Student: Which surface of the target, intraflagellar transport protein 172 homolog, does the binder cover?

Tutor: A mostly helical face bordered by loops, with both greasy and charged side chains. All the structures and binding outcomes here are computed, not measured.

Student: The target sequence is: MRGLDKADAYHTWGELRDVLFDLVDNMSKSSDANSPPHAEFESLLLIAHYYANRSAFQPHKSLEELATKLAISLLRHTDIIPADKAFYEAGMMCRSVGWENAAFVFLNRYLDISEAIEEGSLDMLDHSDFQDTDIPFEIPLPEKAYLTNQQHEEVKEWVLAVSMDQKVEQVLPRDERNCYEASLIAPDTGIRSQPCVVTGYPVLKSPMEFKRPGMVANKDDWNKIIMAAKVSHSPELNDVLKFIGVWCGSTPNPSYSFQ

The starting design, a 92-residue minibinder, is: SKYELLKSIVKFANMQYFIAYWPIKSYEKEIAEDPGHPDAPDMKAAIIDLKPYQAKAKKAFHQAMALFDRVADGEDVSDDDLDALFALVEQL

Tell me whether valine in place of Ala72, on the binder's second helix, affects binding.

Tutor: The starting design has no reliable docking position, so Ala72 has no known partners. The mutation does seem to matter: predicted binding weakens. The variant is just as hard to place, so I can't offer a structural reason.

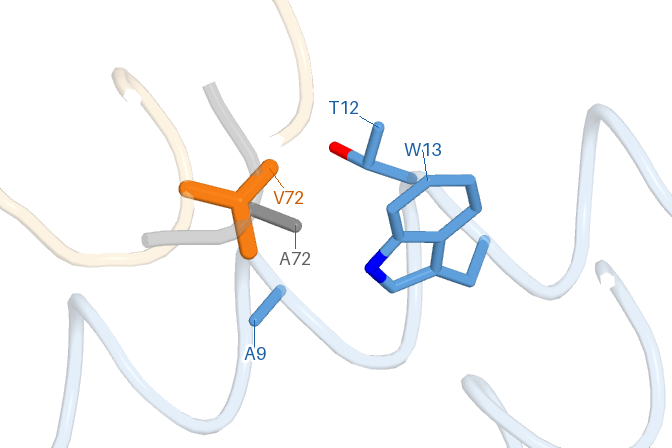
Valine in place of Ala72 near target Ala9, Thr12 and Trp13, with the old side chain gray, the new one orange and target residues blue. In every panel, a dashed line is a polar contact in that particular model; the text counts only contacts that most of the models share.

Student: Asp69, on the same helix, also has no known partners. Does the variant with leucine there bind less well than the starting design?

Tutor: Yes, it's predicted to bind less well. With neither design convincingly docked, that says little about the position.

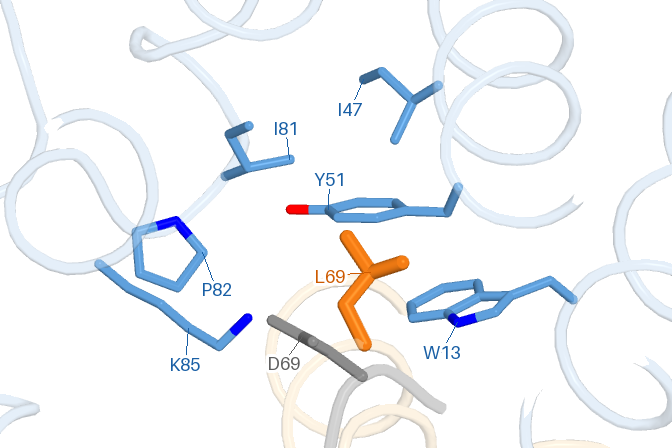
Leucine in place of Asp69, with target Trp13, Tyr51, Pro82 and Lys85.

Student: Assume glutamine in place of Phe18, on the first helix, again with no contacts to go on. Is binding predicted to drop?

Tutor: No, it's predicted to rise sharply, and this becomes the working design. The binder now settles into a definite position, with Gln18 against target Met27. Perhaps a flexible polar side chain suits this edge of the site better than a bulky ring, though that contact hardly explains so large a gain.

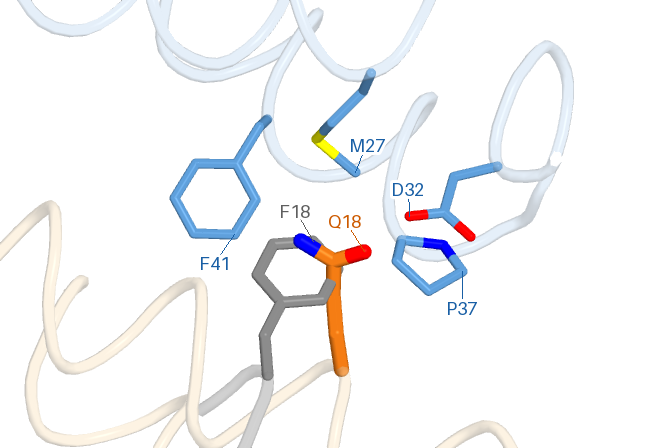
Glutamine in place of Phe18, with target Met27, Asp32, Pro37 and Phe41.

Student: In this working design, Ala72 touches target Ala9, Thr12 and Trp13. I'm deciding whether to order the variant with valine there. Is it better or worse?

Tutor: Much worse, by prediction, and the binder no longer docks convincingly. In this arrangement there may be too little room for a branched side chain.

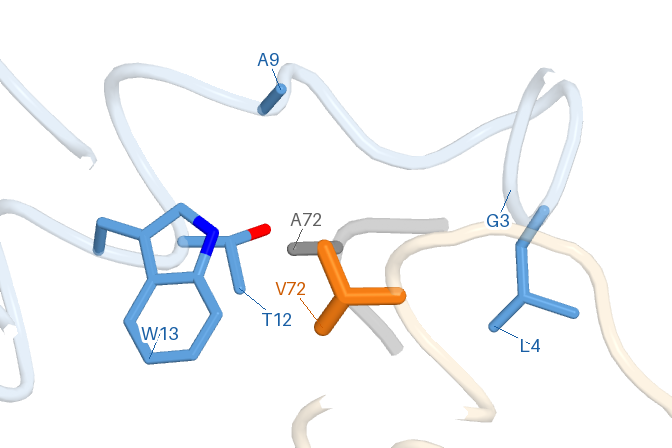
Valine in place of Ala72, with target Leu4, Ala9, Thr12 and Trp13.

Student: Met65, on the second helix, nestles among target Trp13, Leu16, Leu44 and Ile47. Estimate whether phenylalanine in its place improves, impairs or maintains binding.

Tutor: It likely impairs it severely, and the predicted placement becomes unreliable. Both residues are hydrophobic, but methionine can bend to fit a pocket, while a rigid ring probably can't fit this one.

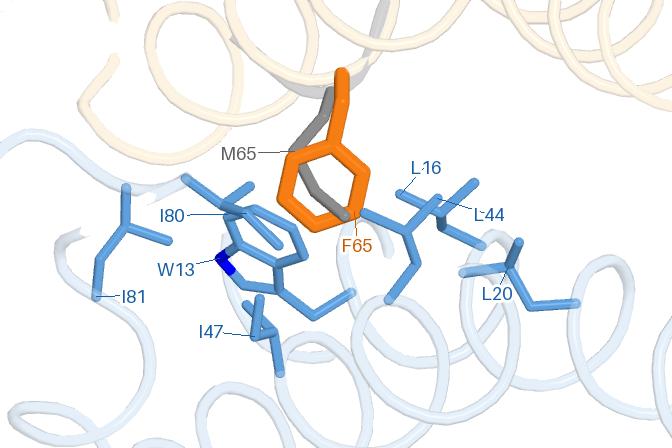
Phenylalanine in place of Met65, with target Trp13, Leu16, Leu44 and Ile47.

Student: Asn14, on the first helix, rests on target Leu23 and Phe41. Is alanine in its place an upgrade?

Tutor: No, it's a large predicted downgrade, with no dependable binding position left. Alanine is shorter, so it may give up packing that this version of the binder relies on.

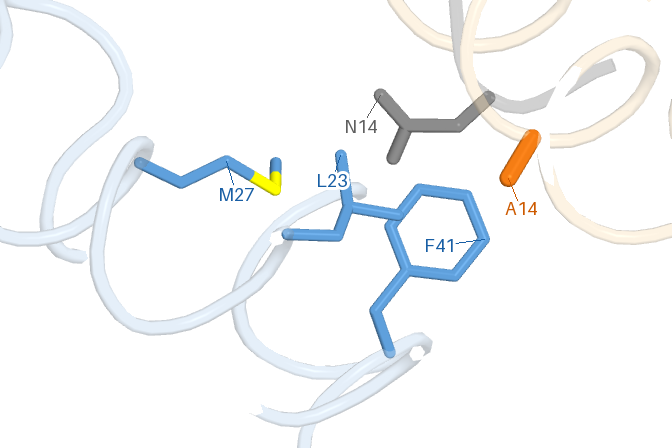
Alanine in place of Asn14, with target Leu23, Met27 and Phe41.

Student: Phe68, on the second helix, lies against target Thr12, Trp13 and Leu16. Tell me whether threonine in its place affects binding.

Tutor: It seems to: predicted binding weakens greatly. Thr68 still reaches Trp13 and Leu16, but not Thr12, which the binder's Tyr3 also stops hydrogen bonding to. A small polar residue probably covers this hydrophobic patch poorly, and new contacts elsewhere don't compensate.

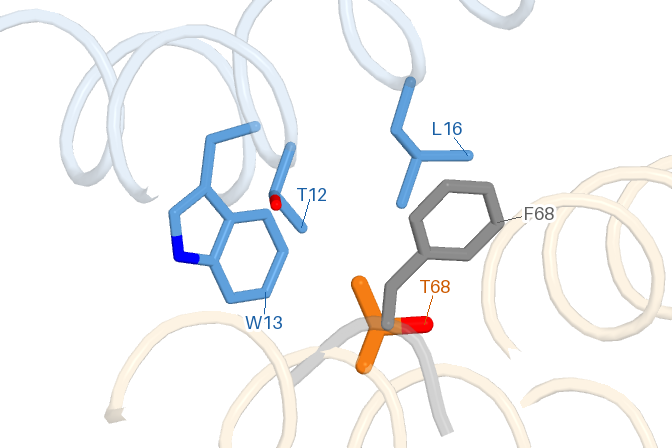
Threonine in place of Phe68, with target Thr12, Trp13 and Leu16.

Student: Lys11, on the first helix, touches target Val19 and Leu23. Does the variant with leucine in its place bind less well than the working design?

Tutor: Yes, far less well in the prediction. Leu11 meets target Leu16 and Leu20 instead, and the binder shifts, pulling its Lys7 off Val19 and its Asn14 off Leu23. Lysine can lay its carbon chain on a greasy surface while its charge stays in water. Leucine may seek deeper burial and drag the helix with it.

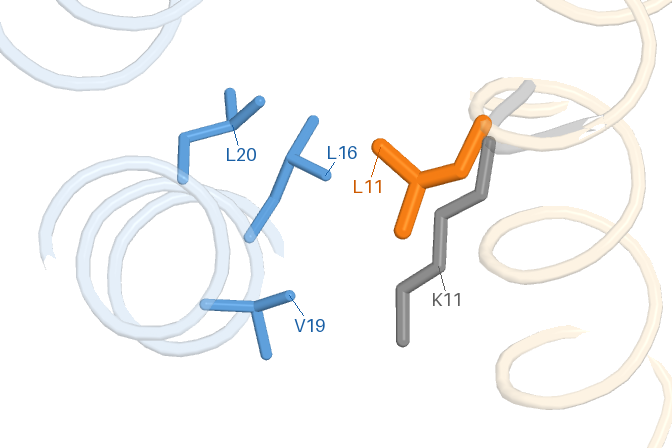
Leucine in place of Lys11, with the old binder laid onto the new pose beside target Leu16, Val19 and Leu20.

Student: Phe61, on the second helix, contacts target Glu40, Phe41 and Leu44. Assume methionine in its place. Is binding predicted to drop?

Tutor: No, it's predicted to rise, so Met61 joins Gln18 in the working design. It keeps the same partners, while the binder's Tyr17 and Gln18 now reach target Phe41 and its Lys7 reaches Leu16. Its Tyr3 and Val71 lose contacts around target Thr12. The slimmer side chain may let the first helix settle closer.

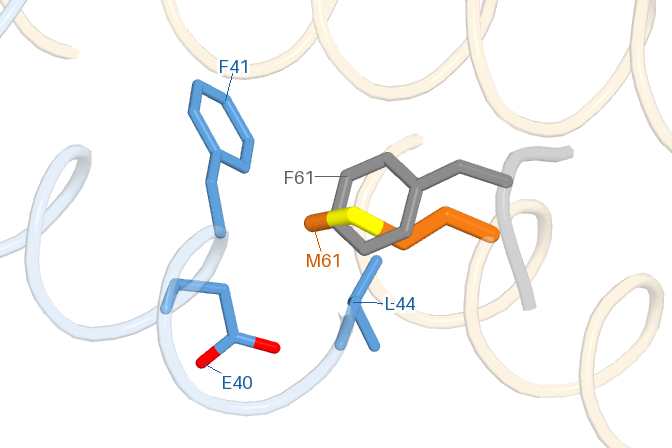
Methionine in place of Phe61, with target Glu40, Phe41 and Leu44.

Student: Met65 now touches target Leu16, Leu44, Ile47 and Ile80. If I order phenylalanine in its place, should I expect better or worse binding?

Tutor: Expect much worse. The ring adds target Trp13 and Ile81 to those partners, but the binder's Lys11, Asn14 and Trp22 lose hold of Val19, Leu23 and Pro37, respectively. It may act as a wedge, gaining local contact at the first helix's expense.

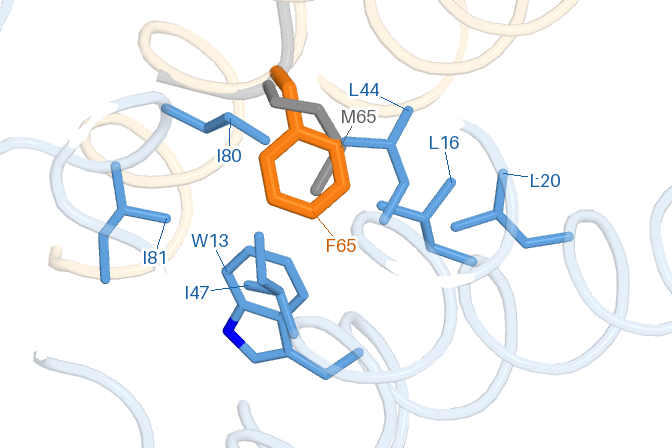
Phenylalanine in place of Met65, with target Trp13, Leu16, Leu44, Ile47, Ile80 and Ile81.

Student: Its neighbor Ala66 sits against target Pro82. Estimate what valine in its place does to binding.

Tutor: It likely impairs it. Val66 still touches Pro82, but the binder's Met65 leaves target Ile80, Lys58 stops packing on Glu40, and Lys7 leaves Leu16. Despite some gains elsewhere, the extra bulk seems to nudge the helix away.

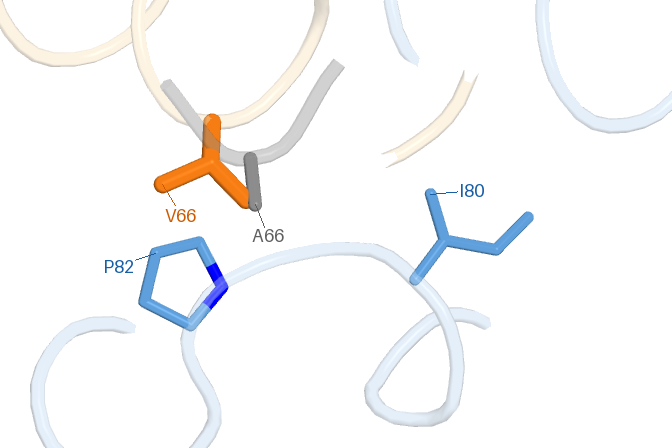
Valine in place of Ala66, with target Ile80 and Pro82.

Student: With Met61 present, Ala72 touches only target Trp13. Is valine in place of Ala72 an upgrade here?

Tutor: Yes, it's a predicted upgrade, and the working design takes it on. Val72 packs against target Ala9 and Trp13, and its backbone hydrogen bonds to that of target Leu4, which the binder's Tyr3 now touches too. The same mutation hurt before Met61 arrived, so that change has probably adjusted the fit enough to leave room for valine.

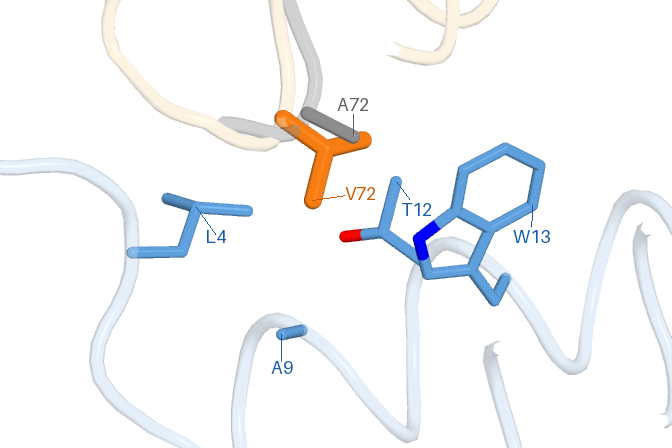
Valine in place of Ala72, with target Leu4, Ala9, Thr12 and Trp13.

Student: Asn14 still rests on target Leu23 and Phe41. Tell me whether alanine in its place affects binding now.

Tutor: It doesn't appear to in the prediction, and the working design keeps asparagine. Ala14 holds Phe41 but loses Leu23. The binder's Gln18 and Trp22 gain hydrogen bonds to target Asp32, while its Lys58 loses a salt bridge to Glu40. Those changes may cancel, or the improved interface may now tolerate a loss it couldn't before.

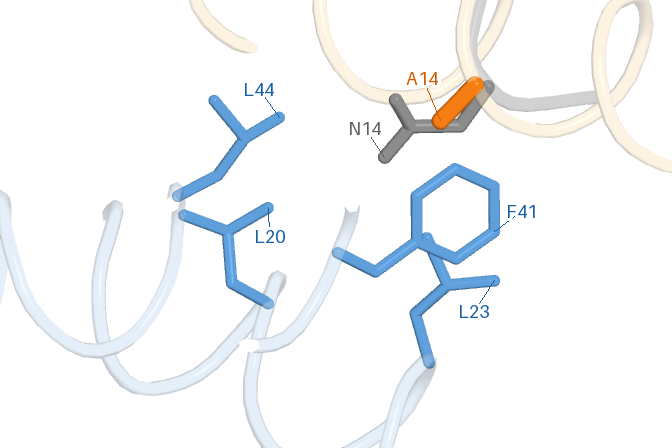
Alanine in place of Asn14, with target Leu20, Leu23, Phe41 and Leu44.

Student: Asp69 now touches target Trp13 and Pro82, hydrogen bonds to Tyr51 and forms a salt bridge with Lys85. Does the variant with leucine in its place bind less well?

Tutor: Yes, predicted binding falls a long way. Leucine has the same neighbors but can make neither polar bond. The binder's Asp73 pairs with Lys85 instead, apparently without making up for a carboxylate that satisfies both Tyr51 and Lys85.

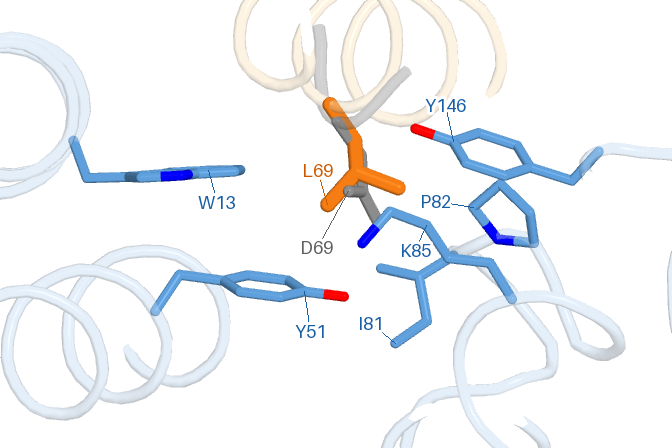
Leucine in place of Asp69, with target Trp13, Tyr51, Pro82 and Lys85.

Student: With Val72 present, Met65 still contacts target Leu16, Leu44, Ile47 and Ile80. Assume phenylalanine in its place. Is binding predicted to drop?

Tutor: Yes, steeply. The ring gains target Trp13 and Ile81 but loses Ile80, and the binder's Ala66 and Arg70 come away from Pro82. Phenylalanine fares badly here in each design that tries it, which suggests the pocket itself is the wrong shape for it.

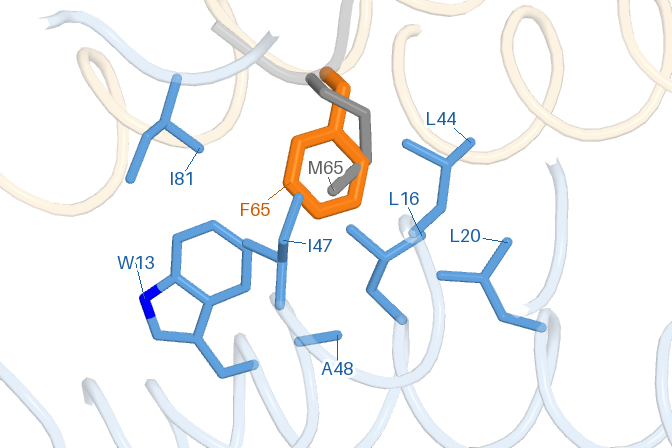
Phenylalanine in place of Met65, with target Trp13, Leu16, Leu44, Ile47 and Ile81.

Student: Asp73, on the second helix, touches target Lys85 and hydrogen bonds to Tyr146, but sits near the similarly charged Glu89. Would ordering tryptophan in its place get me better or worse binding?

Tutor: Far worse, according to the prediction. Trp73 touches target Gly3 and Lys85 but loses Tyr146, and the binder's Tyr3 and Lys7 come off Leu4 and Val19. The lost hydrogen bond and added bulk probably outweigh any relief from repulsion.

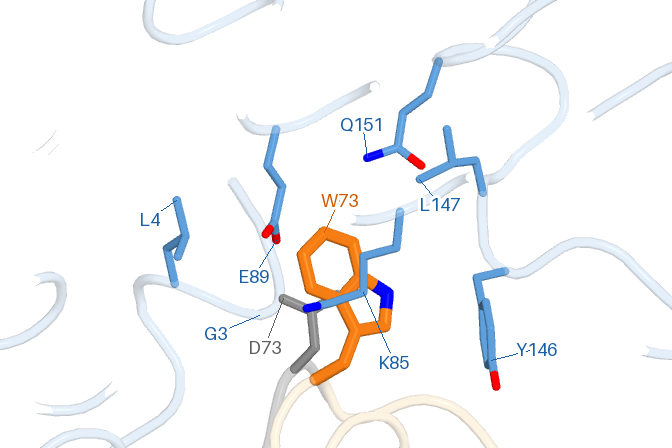
Tryptophan in place of Asp73, with target Gly3, Lys85, Glu89 and Tyr146.

Student: Which design comes out best overall?

Tutor: The one carrying Gln18, Met61 and Val72. It docks with confidence and is predicted to bind far better than the starting design.

Its sequence is: SKYELLKSIVKFANMQYQIAYWPIKSYEKEIAEDPGHPDAPDMKAAIIDLKPYQAKAKKAMHQAMALFDRVVDGEDVSDDDLDALFALVEQL

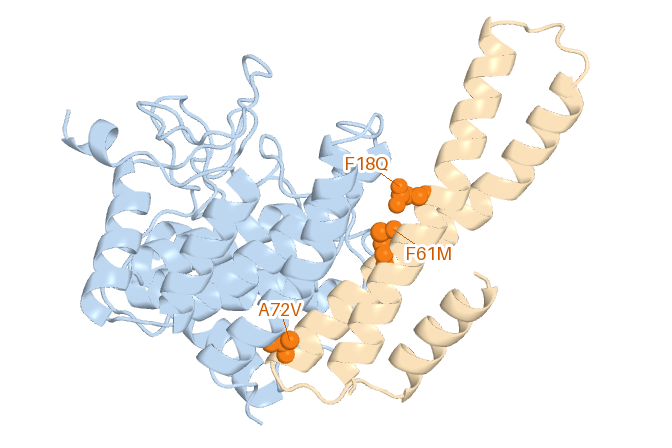
The final complex, with the target pale blue, the binder pale orange and the side chains that differ from the start as orange spheres.

Student: So what does this target want from a binder?

Tutor: The predictions favor a hydrophobic center with the right shapes: flexible methionines at binder positions 61 and 65, over target Phe41, Leu44 and Ile47, and a large ring at 68, over Trp13 and Leu16. Position 66 does better small, while valine at 72 helps only once Met61 is present.

Around that center, they favor polar residues: Gln18 by target Met27, Lys11 across Val19, Asp69 bonding to Tyr51 and Lys85, and Asp73 bonding to Tyr146. Asn14 matters less in the improved design. They argue against phenylalanine at 18, 61 or 65, threonine at 68, and greasy replacements for the charged residues at 11, 69 and 73.